# Shaping a minibinder against a Rufibacter STAS/SEC14 domain-containing protein

The target, a STAS/SEC14 domain-containing protein from Rufibacter, or possibly one domain of it: MIIHSGIVTLDFDPDTEILVTEMPDVSHLAAPEVGFCLDVILDSIRGFHVEGLLLDATQSPEGAGDGANGDLARKFTEELGSTCVRKVARIGTADALGMQEAAQPQTIARPFFRDFATKPEGMRWLMDK

The starting design, an 83-residue minibinder: SRRLRKELLRERFRGETEEFLEEVREALARSGGEDPELRMMVRMVERIMEVIDSPDITEEQLERFQRVIERLREYYREYIERQ

Predicted starting complex, target first:
């Protein structure tokens, strides 16, 4: 199922339980617009029972996520902990969404984040059970 | 003048968005409340309503979210026709 909201693209495959998202170029967006994208992704995760998340941030230039978006990214990461998502594949620069540092807990923490240069590499990892 | 134009745009956009929200909610109710795509669209429009009411929103941001609603209407219409 593919939804084009005009700002973020969502593609969910119920057979794999993977949600593929394509973020817009966030360098041209204010915090409310970035917040909307992240909130829509969270709603999809809860509505479709998503276990694997691919975040494609390749439309944003390197460093585009610096600054005011850090609180949004932290909140998004915290909210993922209350979902069924186990793995998050990030495609593009690690800081494009302001999510440069995944949590490094002393205990096992979900979800596990990993960076990939390409969507196929990220998908292979998300499919690896 | 710019402030007045922004507030007139906000009120018109809010009204149009509320009408669309009610339309999608009615479609969801007709499906028995279980259609995951219609449920997603309801939540997306509800979040846009929250953004419209932000006190700090700019006229440029309102225009961007107008385009988002226009694209959601197009997706919704295509989805309903496929039903």
């Amino acid at each position: 199922m593919i939804i084009h909201s005009g700002i973020v693209t969502l593609d969910f495959d119920p057979d794999t339980e993977i949600l593929v998202t394509e973020m817009p170029d966030v360098s041209h967006l204010a915090a409310p617009e970035v917040g909307f994208c992240l909130d829509v992704i969270l709603d999809s995760i809860r509505g479709f029972h998503v276990e694997g998340l691919l975040l494609d941030a390749t439309q944003s230039p390197e460093g585009a996520g610096d600054g005011a978006n850090g609180d949004l990214a932290r909140k998004f990461t915290e909210e993922l902990g209350s979902t069924c998502v186990r793995k998050v594949a990030r495609i593009g620069t690690a800081d494009a969404l302001g999510m440069q540092e995944a949590a490094q807990p002393q205990t096992i923490a979900r979800p596990f984040f990993r960076d990939f240069a390409t969507k196929p590499e990220g998908m292979r990892w998300l499919m690896d059970k | 003048s710019r402030r007045l134009r922004k507030e007139l745009l906000r009120e018109r956009f809010r009204g149009e968005t509320e009408e669309f929200l009610e339309e999608v909610r009615e479609a969801l109710a007709r499906s028995g409340g279980e259609d995951p795509e219609l449920r997603m669209m309801v939540r997306m429009v509800e979040r846009i309503m929250e953004v419209i009411d932000s006190p700090d929103i700019t006229e440029e941001q309102l225009e961007r979210f107008q385009r988002v609603i226009e694209r959601l209407r197009e997706y919704y219409r295509e989805y309903i026709e496929r039903q």

The site combines the target's N-terminal strand and following loop, Met1 to Ile7, with a helix presenting nonpolar Pro32, Phe36 and Val40 beside acidic Glu33, Asp39 and Asp43. Target His28 and Phe48 lie in flanking loops. The binder meets this surface with its helices 2 and 3.

None of these designs has been made or tested, so every structure and outcome is a computed prediction. Each mutant is built on the best design so far, called the incumbent.

## Helix 2 and the target's aspartates

Problem: What do Arg47Glu in binder helix 2 and Val68Ile in helix 3 do together?

Solution: Predicted affinity decreases sharply, and the starting design stays. Binder Arg47 lies against target Phe36 and forms salt bridges with Asp39 and Asp43, while binder Val68 touches target Ile7. The mutant cannot be placed reliably. The aspartates plausibly repel glutamate, although the isoleucine may share the blame.

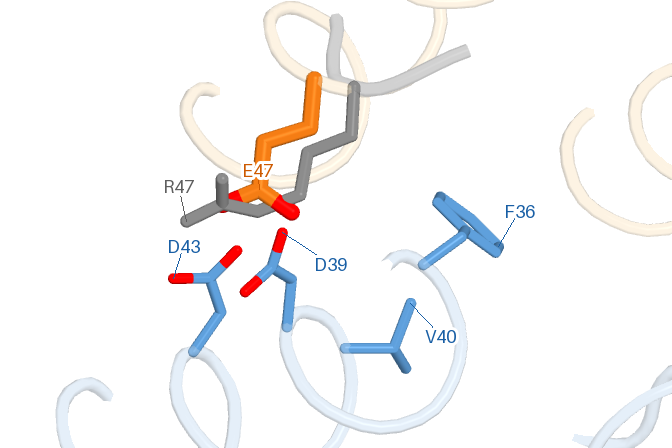
Arg47Glu beside target Phe36, Asp39 and Asp43, with the old side chain gray, the new one orange and target residues blue. Here and below, any dashes link polar atoms that lie close in one sampled model; only those that persist from model to model count as bonds in the text.

Problem: How does Arg43Lys, in helix 2, affect the binder?

Solution: Predicted affinity is about unchanged, and the incumbent remains. Binder Arg43 only grazes target Asp43, and lysine brushes target Asp43 and Gly47. Keeping the positive charge at such a marginal position probably disturbs little.

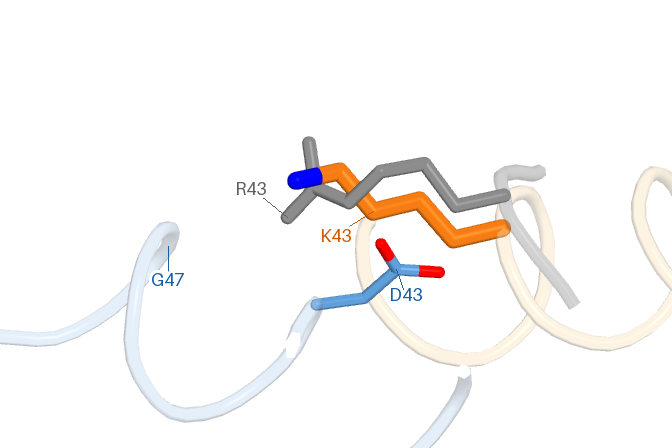
Arg43Lys near target Asp43 and Gly47.

Problem: What follows from Met44Gln in helix 2 with Tyr75Asn in helix 3?

Solution: By the model, this mutant is about as likely to bind, and it is not kept. Binder Met44 touches target Ile3, Ser5 and Val40, of which glutamine retains only Val40. Binder position 75 gives up target Ile2 and Ile3 to rest on His4 and hydrogen-bond to its backbone. The new polar contact may offset the lost packing.

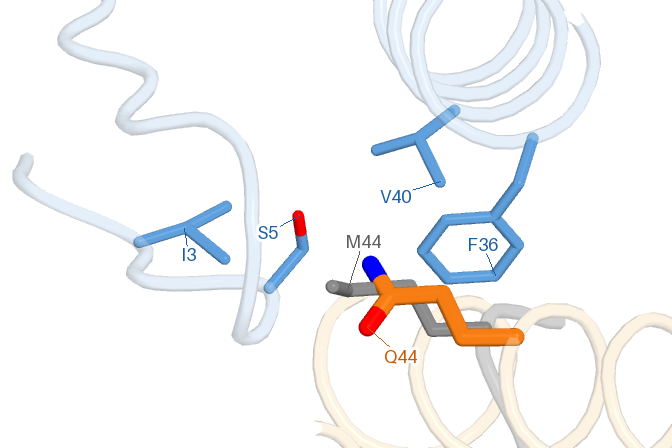
Met44Gln with target Ile3, Ser5, Phe36 and Val40.

Problem: What does the binder replacement Arg47Asn do alone?

Solution: The mutant is expected to be a weaker binder, so arginine stays. No dependable binding arrangement emerges. Asparagine is short, polar and uncharged, so it probably supplies neither arginine's packing against target Phe36 nor its attraction to the nearby aspartates.

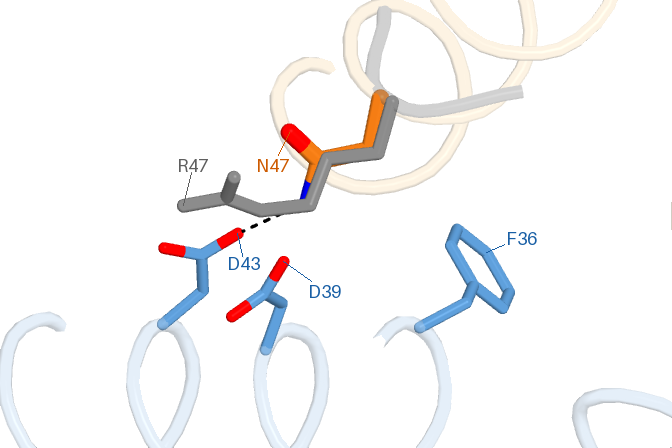
Arg47Asn facing target Phe36, Asp39 and Asp43.

## Helix 3 and the start of helix 2

Problem: How does the binder fare with Pro36Thr in helix 2 and Arg64Tyr, Val68Tyr and Arg71Met in helix 3?

Solution: It is far less likely to bind, by the model, and all four are dropped. In the incumbent, binder Pro36, Val68 and Arg71 touch target Phe48, Ile7 and Gly6 respectively. Binder Arg64 forms a salt bridge with target Glu33 and a hydrogen bond to the His28 backbone. Losing that charge pair may matter, but the mutant's placement is uncertain and no replacement can be singled out.

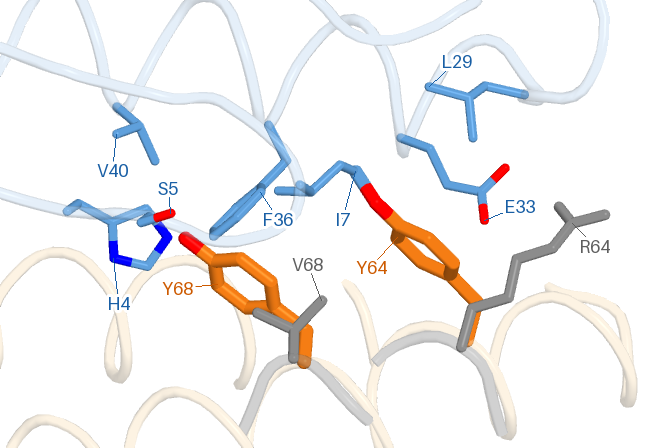
Val68Tyr and Arg64Tyr near target Ile7, Leu29, Glu33 and Phe36.

Problem: What about Glu37Arg and Met40Ile in helix 2, with Leu72Gln and Tyr75Gln in helix 3?

Solution: Predicted affinity holds roughly steady, leaving the incumbent in place. Binder Arg37 keeps the contact with target Met1 and adds a hydrogen bond to the Ile2 backbone. Binder Ile40 retains target Ile3 and Phe48 but loses Ser44. The new Gln72 and Gln75 hydrogen-bond to target His4 and the Ser5 backbone respectively. These gains may be cancelled as binder Met44 leaves target Ile3 and Ser5.

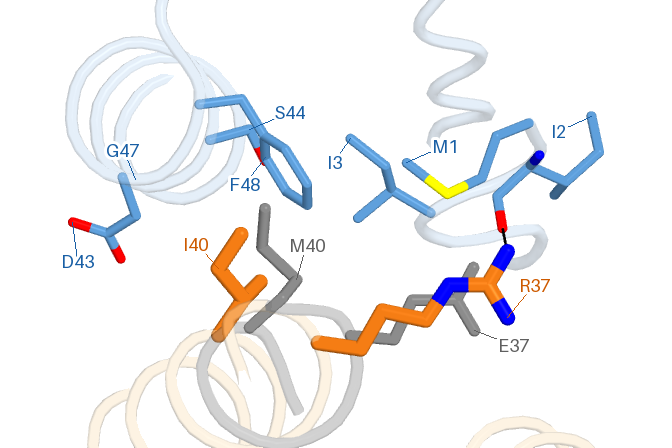
Met40Ile and Glu37Arg with target Met1, Ile2, Ile3, Ser44 and Phe48.

Problem: What happens with Phe65Tyr and Arg71Pro, both in helix 3?

Solution: Predicted affinity decreases, and neither is kept. Binder Phe65 rests against target Glu33 and Phe36, and binder Arg71 against target Gly6, whereas the mutant has no trustworthy fit. Proline may distort the helix, and the added hydroxyl may be awkward to bury.

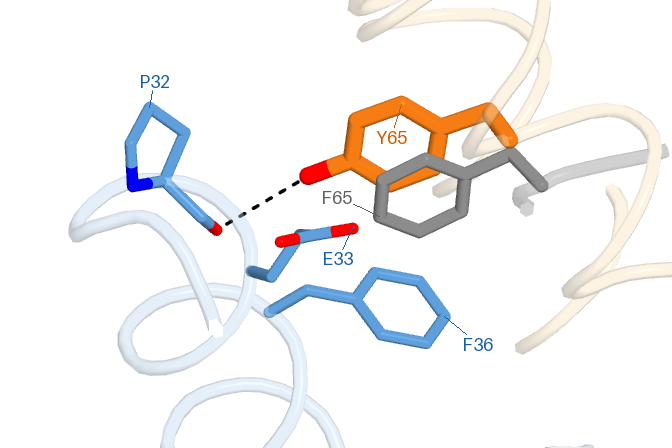
Phe65Tyr beside target Pro32, Glu33 and Phe36.

Problem: What is the effect of Phe65Leu by itself?

Solution: A weaker binder is expected, so binder Phe65 stays. The model finds no clear placement for the mutant. Leucine is also hydrophobic, which suggests that the size or flat face of the ring matters against target Phe36 and Glu33.

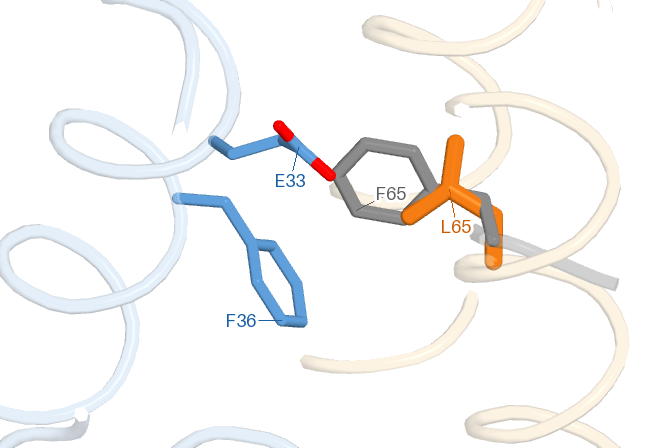
Phe65Leu with target Glu33 and Phe36.

## Between the target's strand and helix

Problem: What comes of pairing Ile48Met in helix 2 with Val68Tyr in helix 3?

Solution: Predicted affinity increases, and this mutant becomes the incumbent. Binder Met48 touches target Phe36, as isoleucine does. Binder Tyr68 keeps valine's contact with target Ile7, extends to Gly6 and Glu33, and hydrogen-bonds to Glu33. Binder Arg64 loses its bond to the target His28 backbone. Tyrosine's longer reach is a plausible cause, although the pair shares the credit.

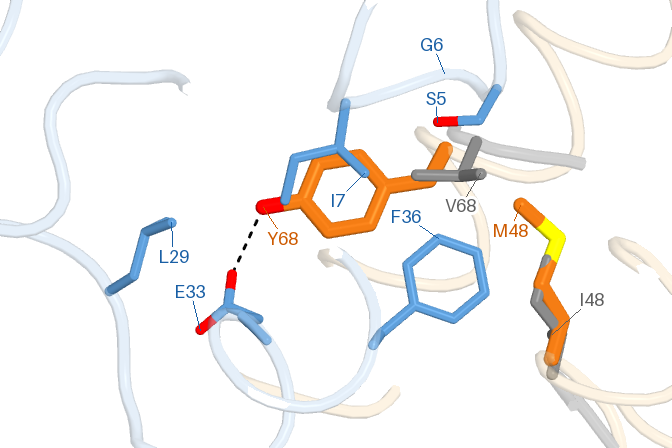
Val68Tyr and Ile48Met among target Gly6, Ile7, Glu33 and Phe36.

Problem: How does Met44Ile in helix 2 compare with this incumbent?

Solution: It is expected to be a stronger binder, and the replacement is carried forward. Binder Ile44 keeps target Ser5 and Val40, while both it and binder Tyr75 lose target Ile3. These contacts do not explain the gain. One possibility is that isoleucine, being less flexible than methionine, gives up less freedom on binding.

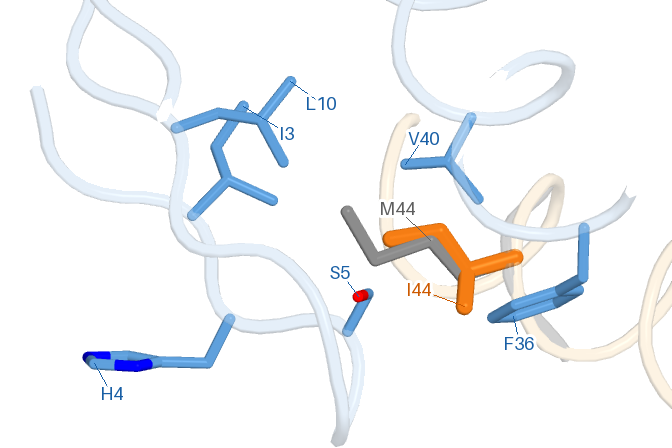
Met44Ile near target Ile3, Ser5 and Val40.

Problem: Where do the binder replacements Ile44Thr and Phe65Tyr lead?

Solution: They bring a large decrease in predicted affinity and are discarded. No convincing complex forms in the model. Each puts a hydroxyl on a nonpolar side chain, one facing target Ser5 and Val40, the other target Glu33 and Phe36. Burying such groups without partners could be costly.

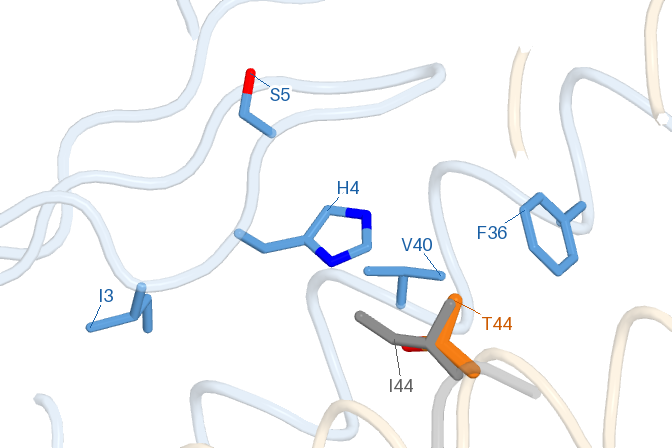
Ile44Thr with target Ser5, Phe36 and Val40.

Problem: What results from Gln61Asp, Arg64Val, Arg71Lys and Leu72Met along helix 3?

Solution: The model makes this mutant much less likely to bind, and the incumbent stands. Before the change, binder Gln61 touches target Ala30, binder Arg64 pairs with target Glu33, binder Arg71 hydrogen-bonds to the target Gly6 backbone, and binder Leu72 skims target His4. The new contacts cannot be read reliably. Removing a positive charge and adding a negative one near target Glu33 may be responsible.

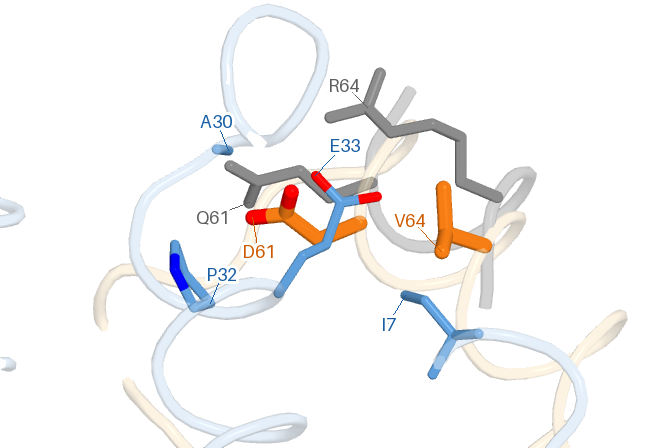
Gln61Asp and Arg64Val near target Ala30, Pro32 and Glu33.

Problem: What does Tyr68Ala in helix 3 do on its own?

Solution: The result is expected to be a much weaker binder, so tyrosine stays. The mutant lacks a well-defined position on the target. A methyl group presumably cannot replace the ring's coverage of target Gly6, Ile7 and Glu33, and it offers no hydrogen bond.

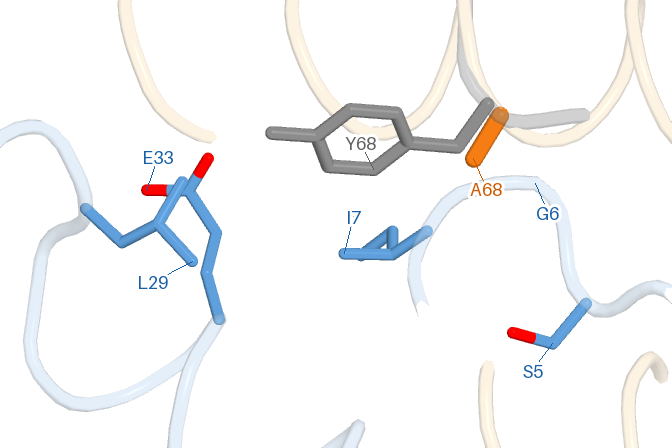
Tyr68Ala, laid onto the incumbent's pose, with target Gly6, Ile7 and Glu33.

## The rim and centre of the interface

Problem: How does the binder respond to Pro36Lys in helix 2, Asp56Glu and Ile57Leu in the following loop, and Leu72Gln in helix 3?

Solution: Predicted affinity increases greatly, and all four pass into the new incumbent. Binder positions 56 and 57, previously without lasting contacts, now close on target Pro32, as does binder Ser54. Binder Gln72 settles against target His4 and hydrogen-bonds to the Ser5 backbone, while binder Lys36 keeps target Phe48 but loses Met1. The wider footprint may outweigh binder Glu50 approaching the like-charged target Asp39, though no replacement is isolated.

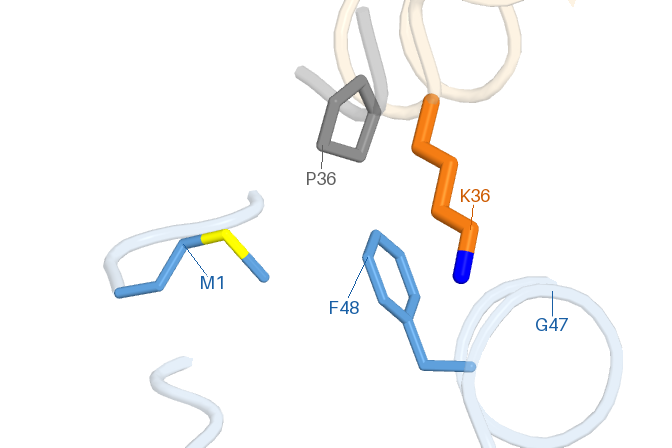
Pro36Lys beside target Met1, Gly47 and Phe48.

Problem: What do Met40Phe in helix 2 and Tyr68Trp in helix 3 bring?

Solution: Binding is far less likely, by the model, and neither is adopted. Binder Phe40 keeps methionine's contacts with target Ile3, Asp43 and Ser44 and adds Leu10. In this incumbent, binder Tyr68 hydrogen-bonds to target His4 and touches Gly6, Ile7 and Phe36. Tryptophan retains only target Ile7, reaching Pro24 and Leu29 instead. Binder Ile44 also loses target Val40, suggesting that the larger side chains upset the central fit.

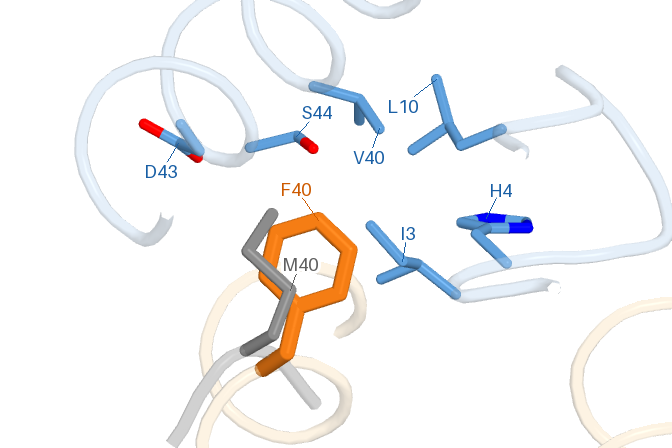
Met40Phe among target Ile3, Leu10, Asp43 and Ser44.

Problem: What is the outcome of Ile44Tyr with Tyr68Trp?

Solution: Predicted affinity decreases steeply, and the incumbent holds. Binder Tyr44 spreads along target Ile3 to Ser5 and hydrogen-bonds to Ser44, but both new rings lose target Phe36, and binder Trp68 lacks the bond to target His4. Binder Met40 also parts from target Ile3 and Ser44. The added bulk appears to displace useful contacts.

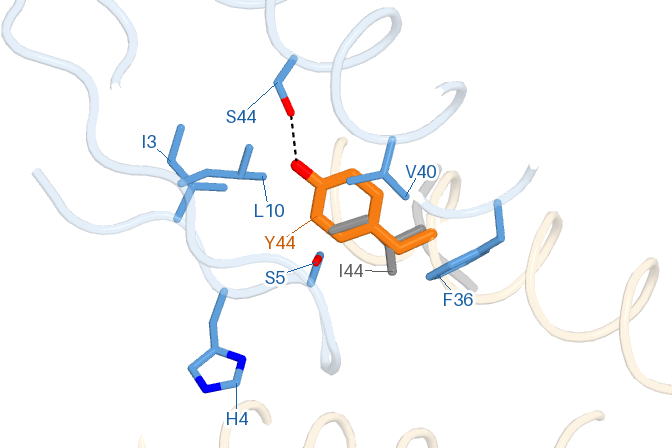
Ile44Tyr with target Ile3, His4, Ser5, Val40 and Ser44.

Problem: How do Ile44Ala and Tyr68Val fare at those same binder positions?

Solution: This mutant is expected to be a weaker binder and is set aside. Binder Ile44 touches target His4, Phe36 and Val40, whereas alanine scarcely reaches Phe36. Binder Val68 keeps target Gly6 and Ile7 but loses His4 and Phe36. The smaller side chains probably leave the centre underfilled.

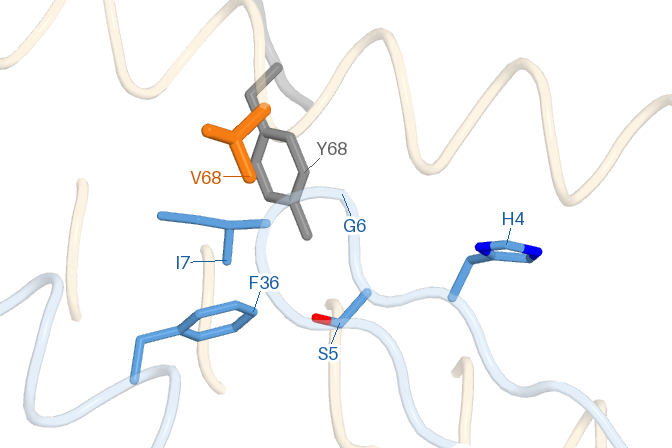
Tyr68Val near target His4, Gly6, Ile7 and Phe36.

Problem: What does Arg47Leu do in helix 2?

Solution: Predicted affinity stays about the same, and arginine is retained. Leucine gives up the salt bridges but still lies against target Phe36 and Asp39, and adds Val40. Elsewhere, binder Phe65 shifts from target Phe36 to Glu33, and binder Tyr68 loses its bond to target His4. Set beside Arg47Asn, this suggests that nonpolar packing can stand in for charge pairing here.

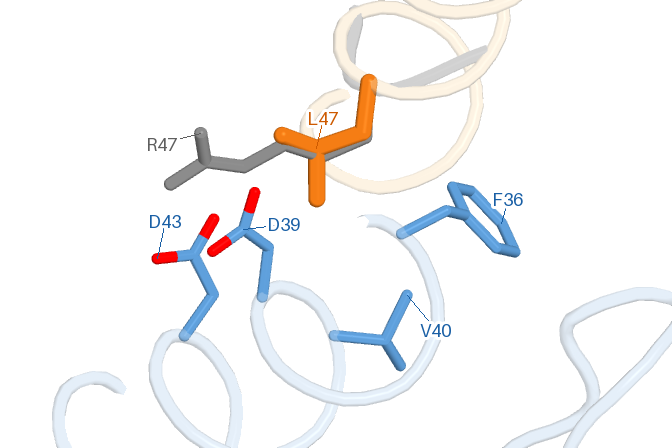
Arg47Leu beside target Phe36, Asp39, Val40 and Asp43.

## The whole interface

The best design carries Pro36Lys, Met44Ile, Ile48Met, Asp56Glu, Ile57Leu, Val68Tyr and Leu72Gln. It is expected to be a much stronger binder than the start, and its interface is modelled with confidence.

Its sequence: SRRLRKELLRERFRGETEEFLEEVREALARSGGEDKELRMMVRIVERMMEVIDSPELTEEQLERFQRYIERQREYYREYIERQ

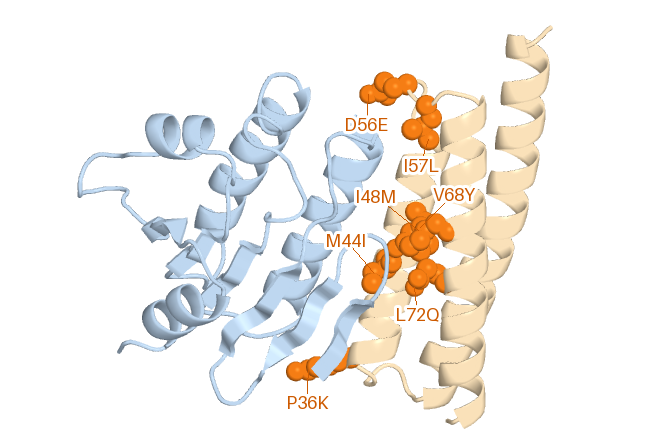
The final complex, with the target pale blue, the binder pale orange and side chains that differ from the start as orange spheres.

The predictions favor a close, mostly nonpolar fit around target Phe36, supplied by binder Ile44, Arg47, Met48, Val51, Phe65 and Tyr68. Single replacements in the binder support isoleucine over methionine at 44, phenylalanine over leucine at 65, and tyrosine over alanine at 68. Binder position 47 accepts arginine or leucine, both of which offer a stretch of hydrocarbon to pack with.

Around that centre, the predictions favor a binder loop that meets target Pro32 and a glutamine at 72 that bonds to the target's strand, although these gain only as part of a group. The best design also keeps binder Met40 against target Ile3 and binder Arg64 paired with target Glu33.

They disfavor a short polar side chain at binder position 47. Combined replacements also argue, less directly, against an acid at 47, losing the charge at 64, tyrosine at 65, proline within helix 3, and overfilling or underfilling positions 44 and 68.